# Fitting a minibinder to a 4Fe-4S dicluster protein

The target is a 4Fe-4S dicluster domain-containing protein from Actinomycetes, possibly a single domain of it: MFTTSAIVQISEEACVGCTRCVNVCPSEALAMEGRLAVLDEPKCVGCFKCLEACIPYNAISIRRDPNPRQLGVPAERWDRPEVIELCAMARFAPEQAICMCTSTSAAEVAAAIIDGVREPEELTLATGVRAKCGMWCLTPVMRLLAAHGVEIERTAKDYRIYADGDGTEVAIWTIPDDVADRYPEYRLRESLDAVESGKNLNSPAPMYPDIQPERKP

The starting design is an 88-residue minibinder: GKQYFVNFKKLSESELRFFVLHVELNVEKARKEMPSKQSAAEVVIQNIKQVMSPEVLEKVIELAIEALASGDTEKFEKKLYKLLNSYR

Backbone model:
């Protein structure tokens, strides 16, 4: 679950119609009406990416939403066999956080997908993924969608990831021997199978709810 | 199924700085909160393997384990940024 308390505003006077804000919006809350960017307020997740894109023209500002909105899938819907199976097919533990900014779990995103959400931008609105930095979690979001058989057209959006033929599901990586030998107390070789499988990891990273990639002008 | 990795060539400098901060905070939290050194390393590796190719991951693992052992987050930030920026 994720709560957003910020919403953007566009100055019609300052907007020049460059479309950059539309292209970077993770929830498709912005669209062009003629030469002006127009916000669909219910879709804004308060991530500020459009503000950053608009720095040259300074047409976008922020206000606080007096009625903060909670985004997410109710936790009782995460514990379904098909949700757990989708997580496993994408090689995530269900409780594993896939968005470090919002601490959104693989199970929450998988539940939205099972409930019919099929676009990364709709998942943002449904679960809060990509509502902060937007860089980390697009990868695991796309892995969950692909595991469910969803094909995402890469050329229509400025996705940070282009993953045509990026390798195999078999994790072909090793612990460098000199690192393992230098740090024997970390038992890196003994952990390799557990890390590679994703199975039976009982403690994925703790939630990081206080991580805020705040923009500083 | 396909695997997806962060394309560092597409990140701006500020986006790369935020990405490095995410890895740094993951390492720091694992170092402080996990009950053992082994579990701290497992959590860190499991998290960074979500988004890094095997080649990048192997190089980052050394830096991350060094940071877990030393607690020197400032040195880790500088080394990780330099490494990942080399892919831009």
């Amino acid at each position: 679950m994720f709560t957003t308390s910020a919403i953007v505003q566009i100055s019609e006077e300052a907007c020049v119609g460059c479309t950059r804000c539309v292209n970077v919006c993770p929830s498709e809350a912005l669209a062009m009406e003629g030469r002006l960017a127009v916000l669909d307020e219910p879709k804004c997740v308060g991530c500020f990416k459009c503000l950053e894109a608009c720095i040259p023209y300074n047409a976008i500002s922020i206000r606080r939403d007096p009625n903060p909105r909670q985004l997410g899938v109710p936790a009782e819907r995460w514990d379904r066999p098909e949700v757990i199976e989708l997580c496993a097919m994408a090689r995530f533990a269900p409780e594993q956080a896939i968005c470090m900014c919002t601490s959104t779990s693989a199970a929450e995103v998988a539940a939205a997908i099972i409930d019919g959400v099929r676009e990364p931008e709709e998942l943002t609105l449904a679960t809060g993924v990509r509502a902060k930095c937007g860089m980390w979690c697009l990868t695991p979001v796309m892995r969950l969608l692909a595991a469910h058989g969803v094909e995402i057209e890469r050329t229509a959006k400025d996705y940070r990831i282009y993953a045509d033929g990026d390798g195999t599901e078999v994790a072909i990586w090793t612990i460098p021997d000199d690192v393992a030998d230098r740090y024997p107390e970390y038992r890196l070789r003994e952990s390799l199978d557990a890390v590679e499988s994703g199975k039976n990891l009982n403690s994925p990273a703790p939630m990081y709810p206080d991580i805020q990639p705040e923009r500083k002008p | 199924g396909k695997q997806y990795f962060v394309n560092f060539k597409k990140l701006s400098e500020s986006e790369l700085r935020f990405f490095v901060l995410h890895v740094e905070l993951n390492v720091e939290k694992a170092r402080k909160e996990m009950p053992s050194k082994q579990s701290a390393a497992e959590v860190v590796i499991q998290n960074i393997k979500q988004v890094m190719s095997p080649e990048v991951l192997e190089k980052v693992i050394e830096l991350a384990i060094e940071a877990l052992a030393s607690g020197d987050t400032e040195k880790f930030e500088k080394k990780l940024y330099k490494l990942l920026n080399s892919y831009r």

The site spans helices and loops of the target. Its M135 and W136 lie against the binder's first helix, while its W173 and Y186 meet the second and third. Charged target residues, including R182 and R187, sit near these aromatic and greasy side chains. The binder also contributes a strand near its N-terminus.

All the structures and changes in binding described here are computed, with none measured. Each mutant is built on the best design so far and compared with it, and its mutations carry forward only if it ranks higher.

## Around the target's M135 and W136

The first mutant is E15Y + Q46N. Binder E15, in the first helix, rests against target M135, and Q46, in the second, meets target Q96 and L201. Binding after these mutations is predicted to be much weaker. No reliable bound structure emerges, so the cost could come from swapping an acid for a ring, from shortening the amide side chain, or from both.

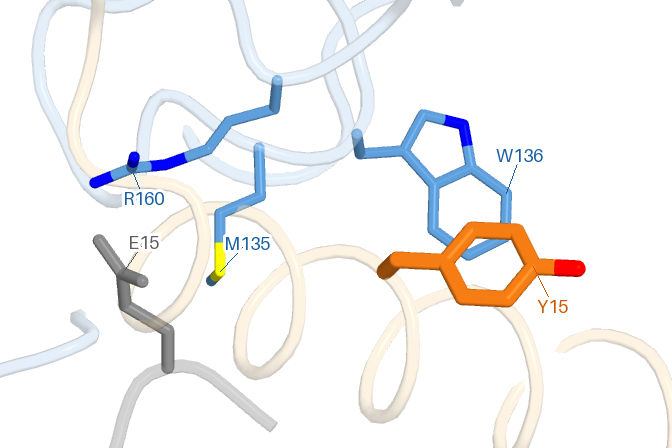
E15Y is overlaid on the earlier pose, with the old side chain gray, the new one orange and target M135, W136 and R160 blue. These views use one predicted model apiece and draw its polar contacts as dashes; a bond that most other predictions lack is treated as absent in the text.

Q50H changes a binder loop residue that touches target F92 and hydrogen-bonds to the backbone of target A97. Predicted affinity is severely compromised, and the binder's placement becomes uncertain. Histidine's rigid ring may be unable to reproduce the reach and bonding geometry of glutamine.

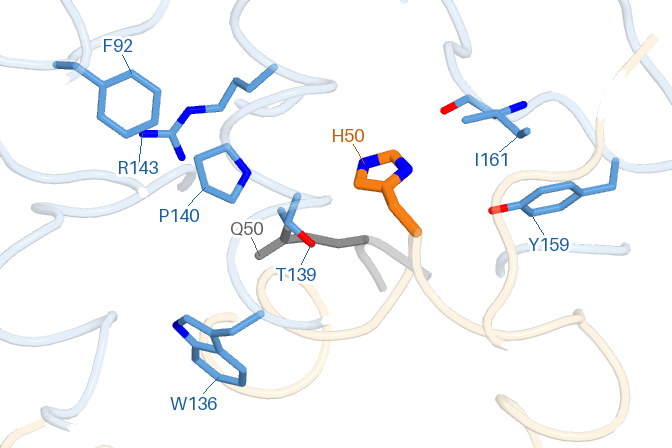
Q50H is shown with target F92, W136, T139 and R143.

L11I + V51A alters two binder loop residues, which contact target M135 and W136 respectively. Relative to the best design so far, modelled binding deteriorates sharply, with no trustworthy complex to inspect. One mutation reshapes a hydrophobic side chain and the other shrinks one, so either could loosen the fit.

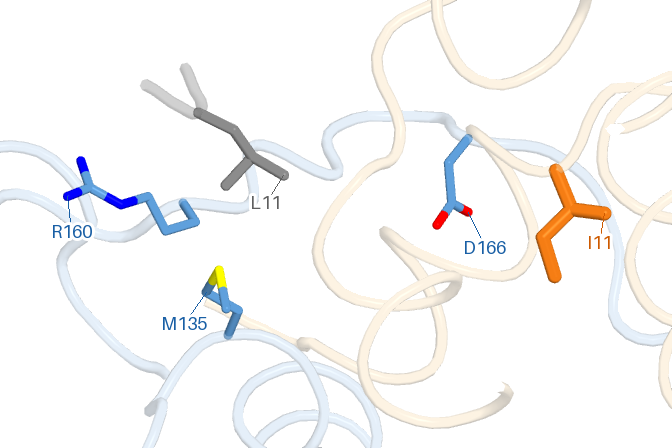
L11I is overlaid on the earlier pose, with target M135, R160 and D166.

## The strand, its neighbouring loop and the third helix

In Y4W + E58W, the binder's strand tyrosine starts out against target T139, M142 and R143, while its third-helix glutamate hydrogen-bonds to both the backbone and side chain of target T174. Binding is expected to be far weaker. The model cannot place this mutant with confidence. Either tryptophan may be too bulky, and W58 cannot accept hydrogen bonds as glutamate does.

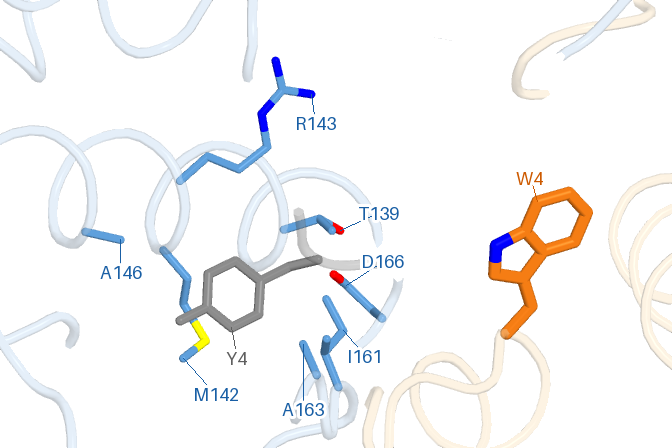
Y4W is overlaid on the earlier pose, with target T139, M142 and R143.

Next comes L11I alone, at the binder loop position beside target M135. Computed affinity is badly compromised, again without a dependable structure. This mutation therefore does heavy damage even without V51A, whose own effect stays unknown. Isoleucine branches closer to the backbone than leucine, which suggests that shape matters here as well as greasiness.

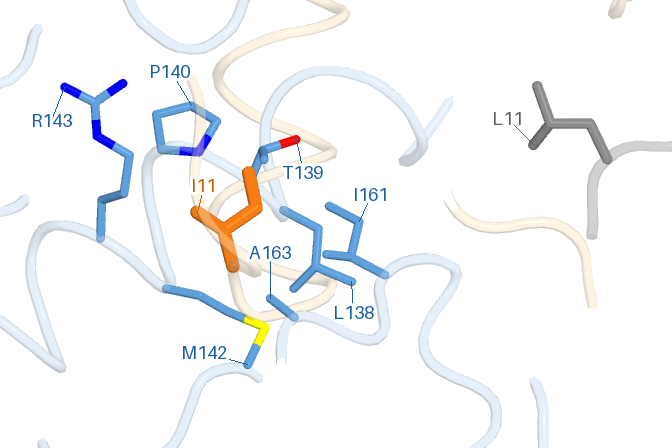
L11I is overlaid on the earlier pose, with target L138, T139, M142 and I161.

E58L replaces the binder glutamate that bonds to target T174. Against the best design so far, predicted binding deteriorates steeply. There is no firm pose to examine, but leucine's side chain cannot make hydrogen bonds, and losing them is a plausible cause. The same loss may have contributed in the mutant containing E58W.

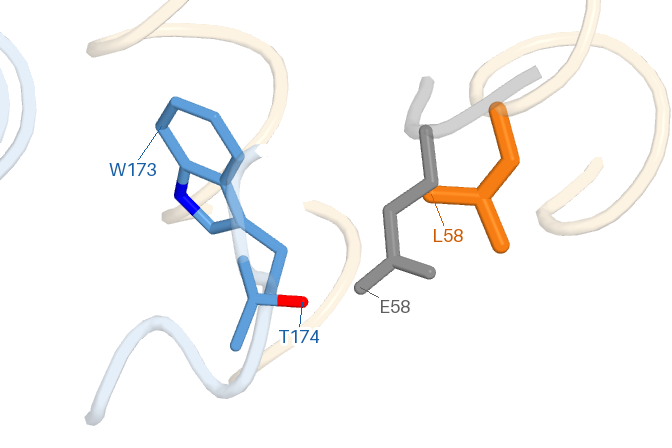
E58L is overlaid on the earlier pose, with target W173 and T174.

V6K changes a binder strand residue that only grazes target M135, T139 and I161. Binding after V6K is predicted to be much weaker, and no convincing complex forms. Such light contacts hardly explain the result. Perhaps a charge is unwelcome in these largely nonpolar surroundings, or the strand needs valine's preference for an extended backbone.

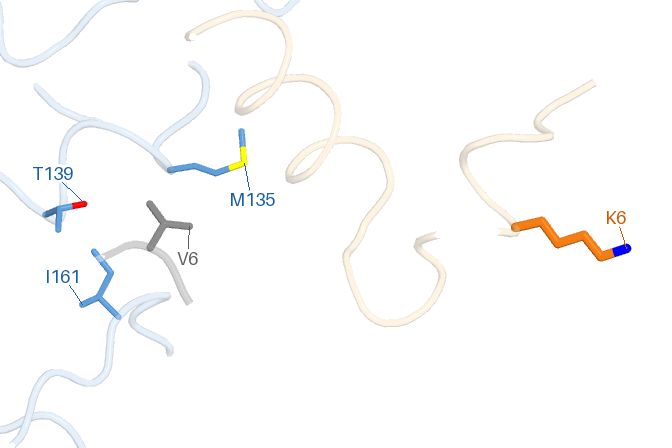
V6K is overlaid on the earlier pose, with target M135, T139 and I161.

## The helical faces and the N-terminal segment

F18E + E42R pairs a first-helix position that brushes target M135 with a second-helix position that hydrogen-bonds to target S191 and touches V195. Modelled affinity is heavily compromised. The binder shifts, and its E18 forms a salt bridge with target K49. Binder R42 bonds to the backbone of target Y186 but lies near the positive target R187. Repulsion there, along with lost contacts at binder H22 and K37, may outweigh the new bonds, though neither mutation can be singled out.

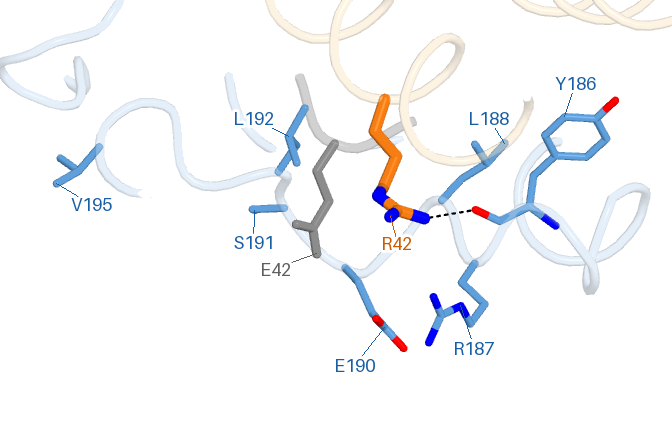
E42R is shown with target Y186, R187, E190, S191 and L192.

Y4N returns to the binder tyrosine lying against target T139, M142 and R143. Compared with the best design so far, computed binding falls sharply, leaving the bound arrangement unresolved. Asparagine probably covers too little of this surface. Tyrosine may be about the size the spot accommodates, although the larger tryptophan was tested only in a pair.

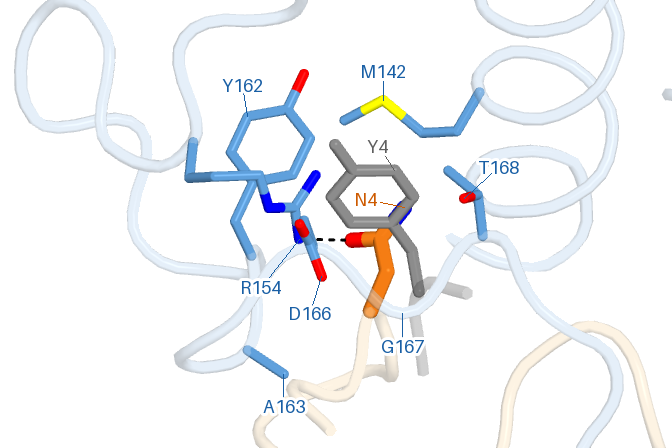
Y4N is shown with target M142, R154, Y162 and A163.

L25M + L68H changes two binder leucines. L25, in the first helix, lightly touches target Y208, while L68, in the third, rests on target Y186 and bonds to it through the backbone. Binding is predicted to be weaker. Binder M25 reaches target I211 and H68 hydrogen-bonds to target Y186, but the pose moves. Binder Y4, E15 and V23 lose their respective contacts with target T139, M135 and W136, which may cost more than the new contacts repay.

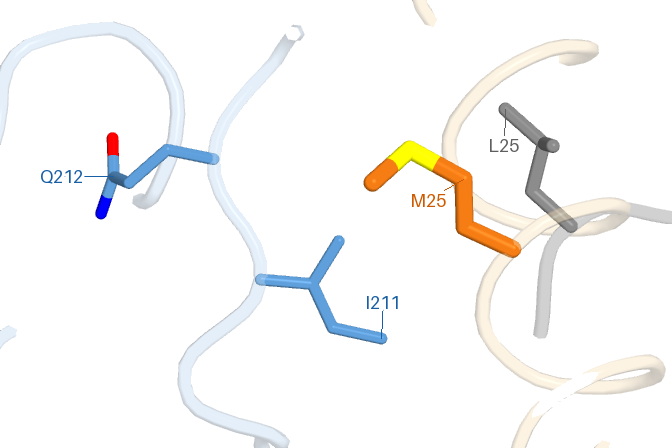
L25M is shown with target I211 and Q212.

In N7D + Q38E, binder loop residue N7 skims target R160, I161 and Y162, and second-helix Q38 touches target R187 and hydrogen-bonds to S191. Expected affinity is severely compromised, with no reliable pose. Placing acids near arginines looks attractive on paper, and the contacts do not explain why this pair fares so poorly. The starting design remains the best so far.

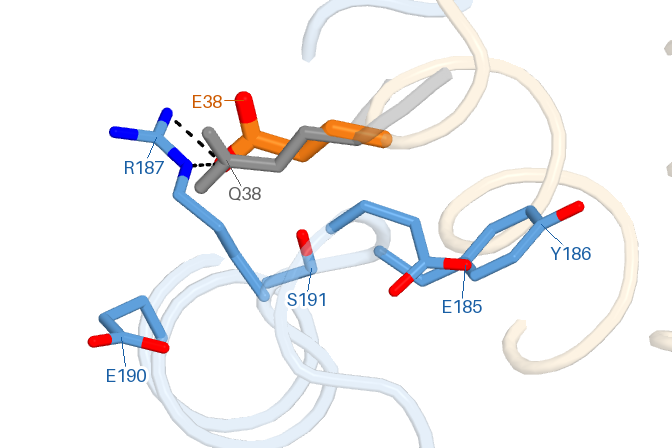
Q38E is shown with target E185, R187, E190 and S191.

## Around the target's W173

V43F + L57F puts phenylalanines in the binder's second and third helices. V43 has no lasting contact with the target, and L57 leans on target W173. Relative to the best design so far, predicted binding improves, and both mutations carry forward.

Binder F43 reaches target P204, while F57 touches target I175 as well as W173. Binder F5 also gains contact with that tryptophan. The broader hydrophobic packing plausibly outweighs lost hydrogen bonds to target S191, but the credit belongs to the pair.

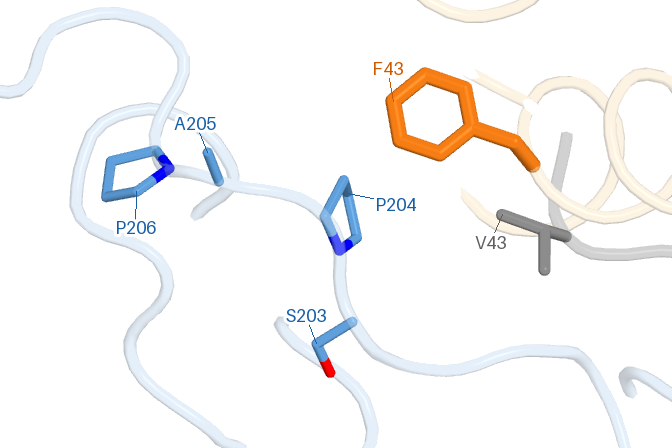
V43F is shown with target S203, P204, A205 and P206.

F5Q + L11Q is made on this new background. Binder strand residue F5 pairs its backbone with target A163 and contacts target G165, A171 and W173, while binder L11 now meets target I161. Binding is modelled as much weaker. The binder shifts, leaving Q5 in only glancing contact with target L138 and Y162, and Q11 against target M135. The backbone bond from binder N7 to target I161 also goes. Making both side chains polar probably unseats the strand.

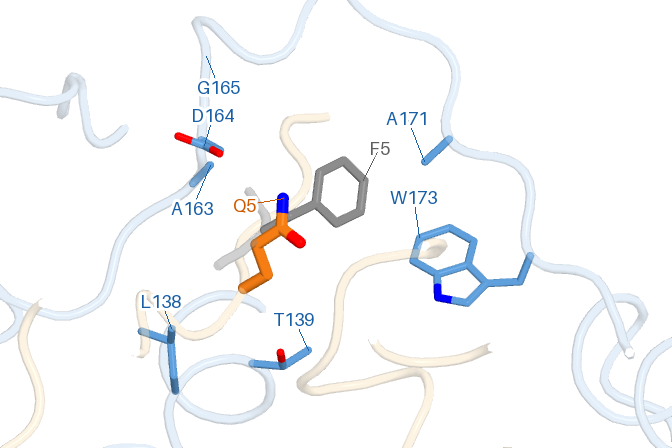
F5Q is shown with target L138, A163, G165, A171 and W173.

G1R + K49L changes the binder's first residue, which brushes target E169, and a second-helix lysine lying along target W173, L192 and E196. Predicted affinity is compromised. Binder R1 finds no steady partner. L49 keeps target W173 and makes a backbone hydrogen bond to target R143, but gives up the lysine's other contacts, a possible source of the decline.

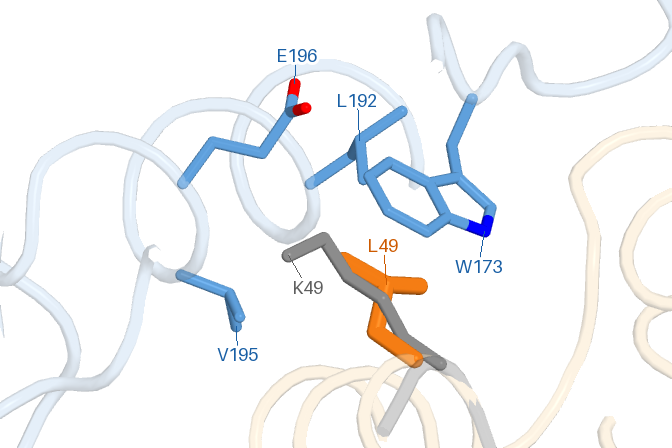
K49L, from the double mutant, is shown with target W173, L192, V195 and E196.

K49L alone replaces that same binder lysine and leaves G1 in place. Against the best design so far, computed binding deteriorates, so the decline does not require G1R. Leucine again holds target W173 while losing L192 and E196. Lysine likely suits this spot because its long carbon chain can lie on the ring while its charged tip approaches the acid.

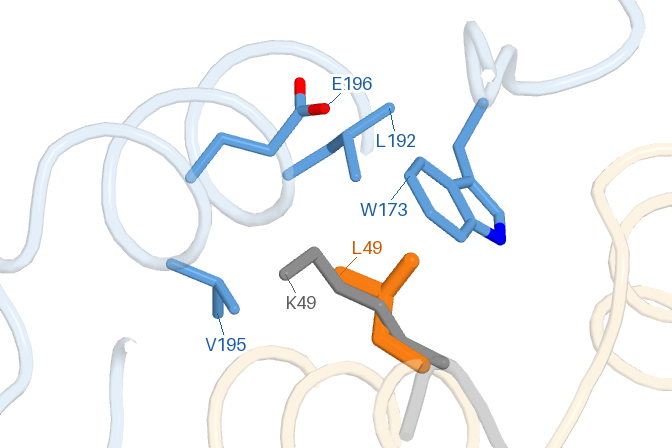
K49L alone is shown with target W173, L192, V195 and E196.

In M52H + E62R, binder loop residue M52 has a backbone hydrogen bond to target W173. Third-helix E62 touches target V179 and forms a salt bridge with R182, despite the nearby target acid D178. Binding is predicted to be far weaker, and the model settles on no clear complex. The charge reversal could turn attraction to R182 into repulsion, though the histidine may contribute too.

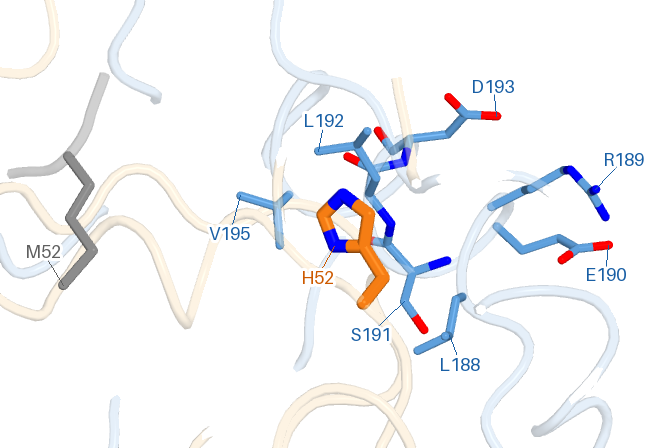
M52H is overlaid on the earlier pose, with target L188, S191, L192 and V195.

## The first and second helices

N26I changes a residue in the binder's first helix that makes only faint contact with target M100, W136 and M207. Predicted affinity is improved, and the mutation is kept. Isoleucine settles against M100 and W136, and binder E15 gains a salt bridge with target K49, although two backbone bonds near the binder's N-terminus are lost. A hydrocarbon side chain probably matches this methionine and tryptophan surface better than an amide that must shed water to fit.

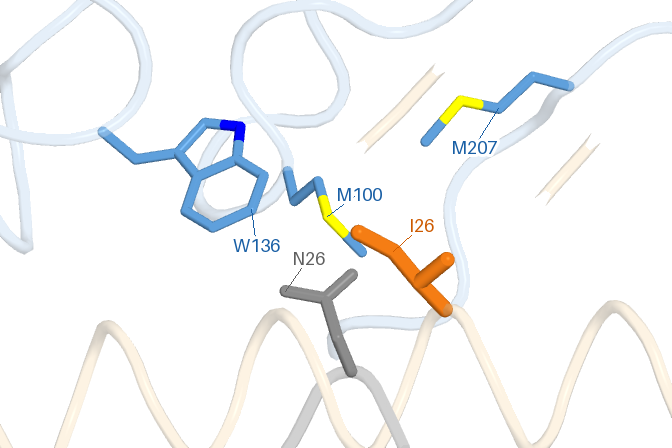
N26I is shown with target M100, W136 and M207.

H22Q + Q38E alters binder H22, which also lies against target M100 and W136, and binder Q38, which touches target R187 and has a backbone hydrogen bond to S191. Relative to the best design so far, modelled binding deteriorates. Binder E38 forms a salt bridge with target R187. Binder Q22 keeps target W136 and bonds to Y208, but loses M100. That loss, or the loss of the binder's E15 salt bridge, may outweigh the gains. Q38E appears only in pairs, so its own effect is unclear.

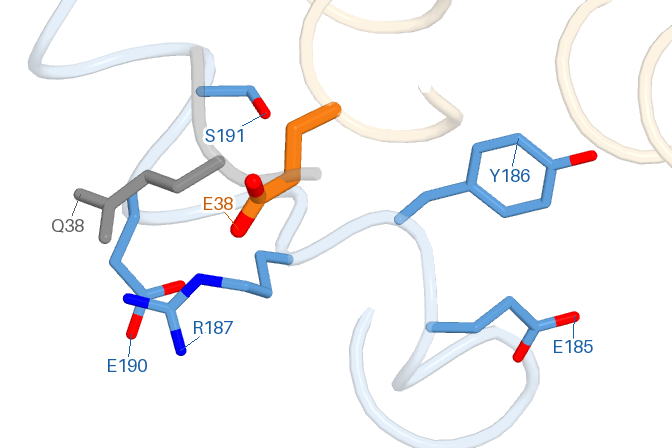
Q38E is shown with target Y186, R187, E190 and S191.

## The whole interface

The best design overall carries N26I + V43F + L57F and is predicted to bind far better than the start: GKQYFVNFKKLSESELRFFVLHVELIVEKARKEMPSKQSAAEFVIQNIKQVMSPEVFEKVIELAIEALASGDTEKFEKKLYKLLNSYR

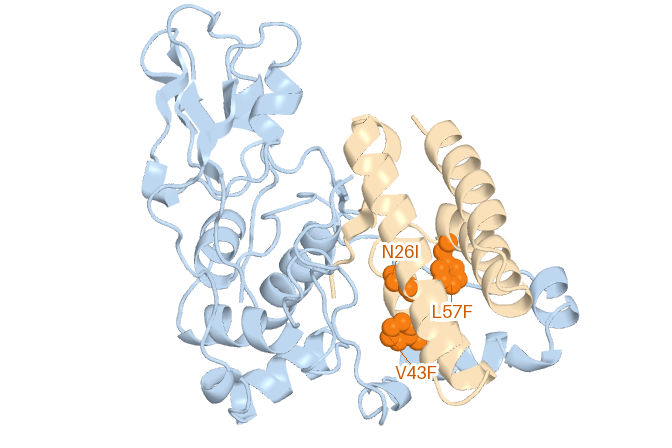
The final complex has the target in pale blue, the binder in pale orange and the side chains that differ from the start as orange spheres.

The predictions favor hydrophobic cover for the target's W136 and W173. On the binder, isoleucine at 26 joins F19, H22, V23 and V51 around the first, and phenylalanine at 57 joins F5, K49 and P54 around the second. Binder F43, favored together with F57, ends up against target M207. Near the binder's N-terminus, the preferred side chains are tyrosine at 4, valine at 6 and leucine at 11, where even isoleucine is costly.

They also favor keeping polar binder residues that have suitable partners: glutamine at 50 beside target F92, glutamate at 58 for target T174, and lysine at 49 for target E196. Glutamate at 62, opposite target R182, looks worth keeping too, on the weaker evidence of a double mutant.

The changes to avoid, by these predictions, are putting small polar or charged side chains in place of the strand's aromatic and hydrophobic ones, and replacing well-paired charges with leucine. Reversing a charge beside a target arginine also looks risky. A new salt bridge or hydrogen bond is no guarantee of better predicted binding, especially when existing packing is lost along the way.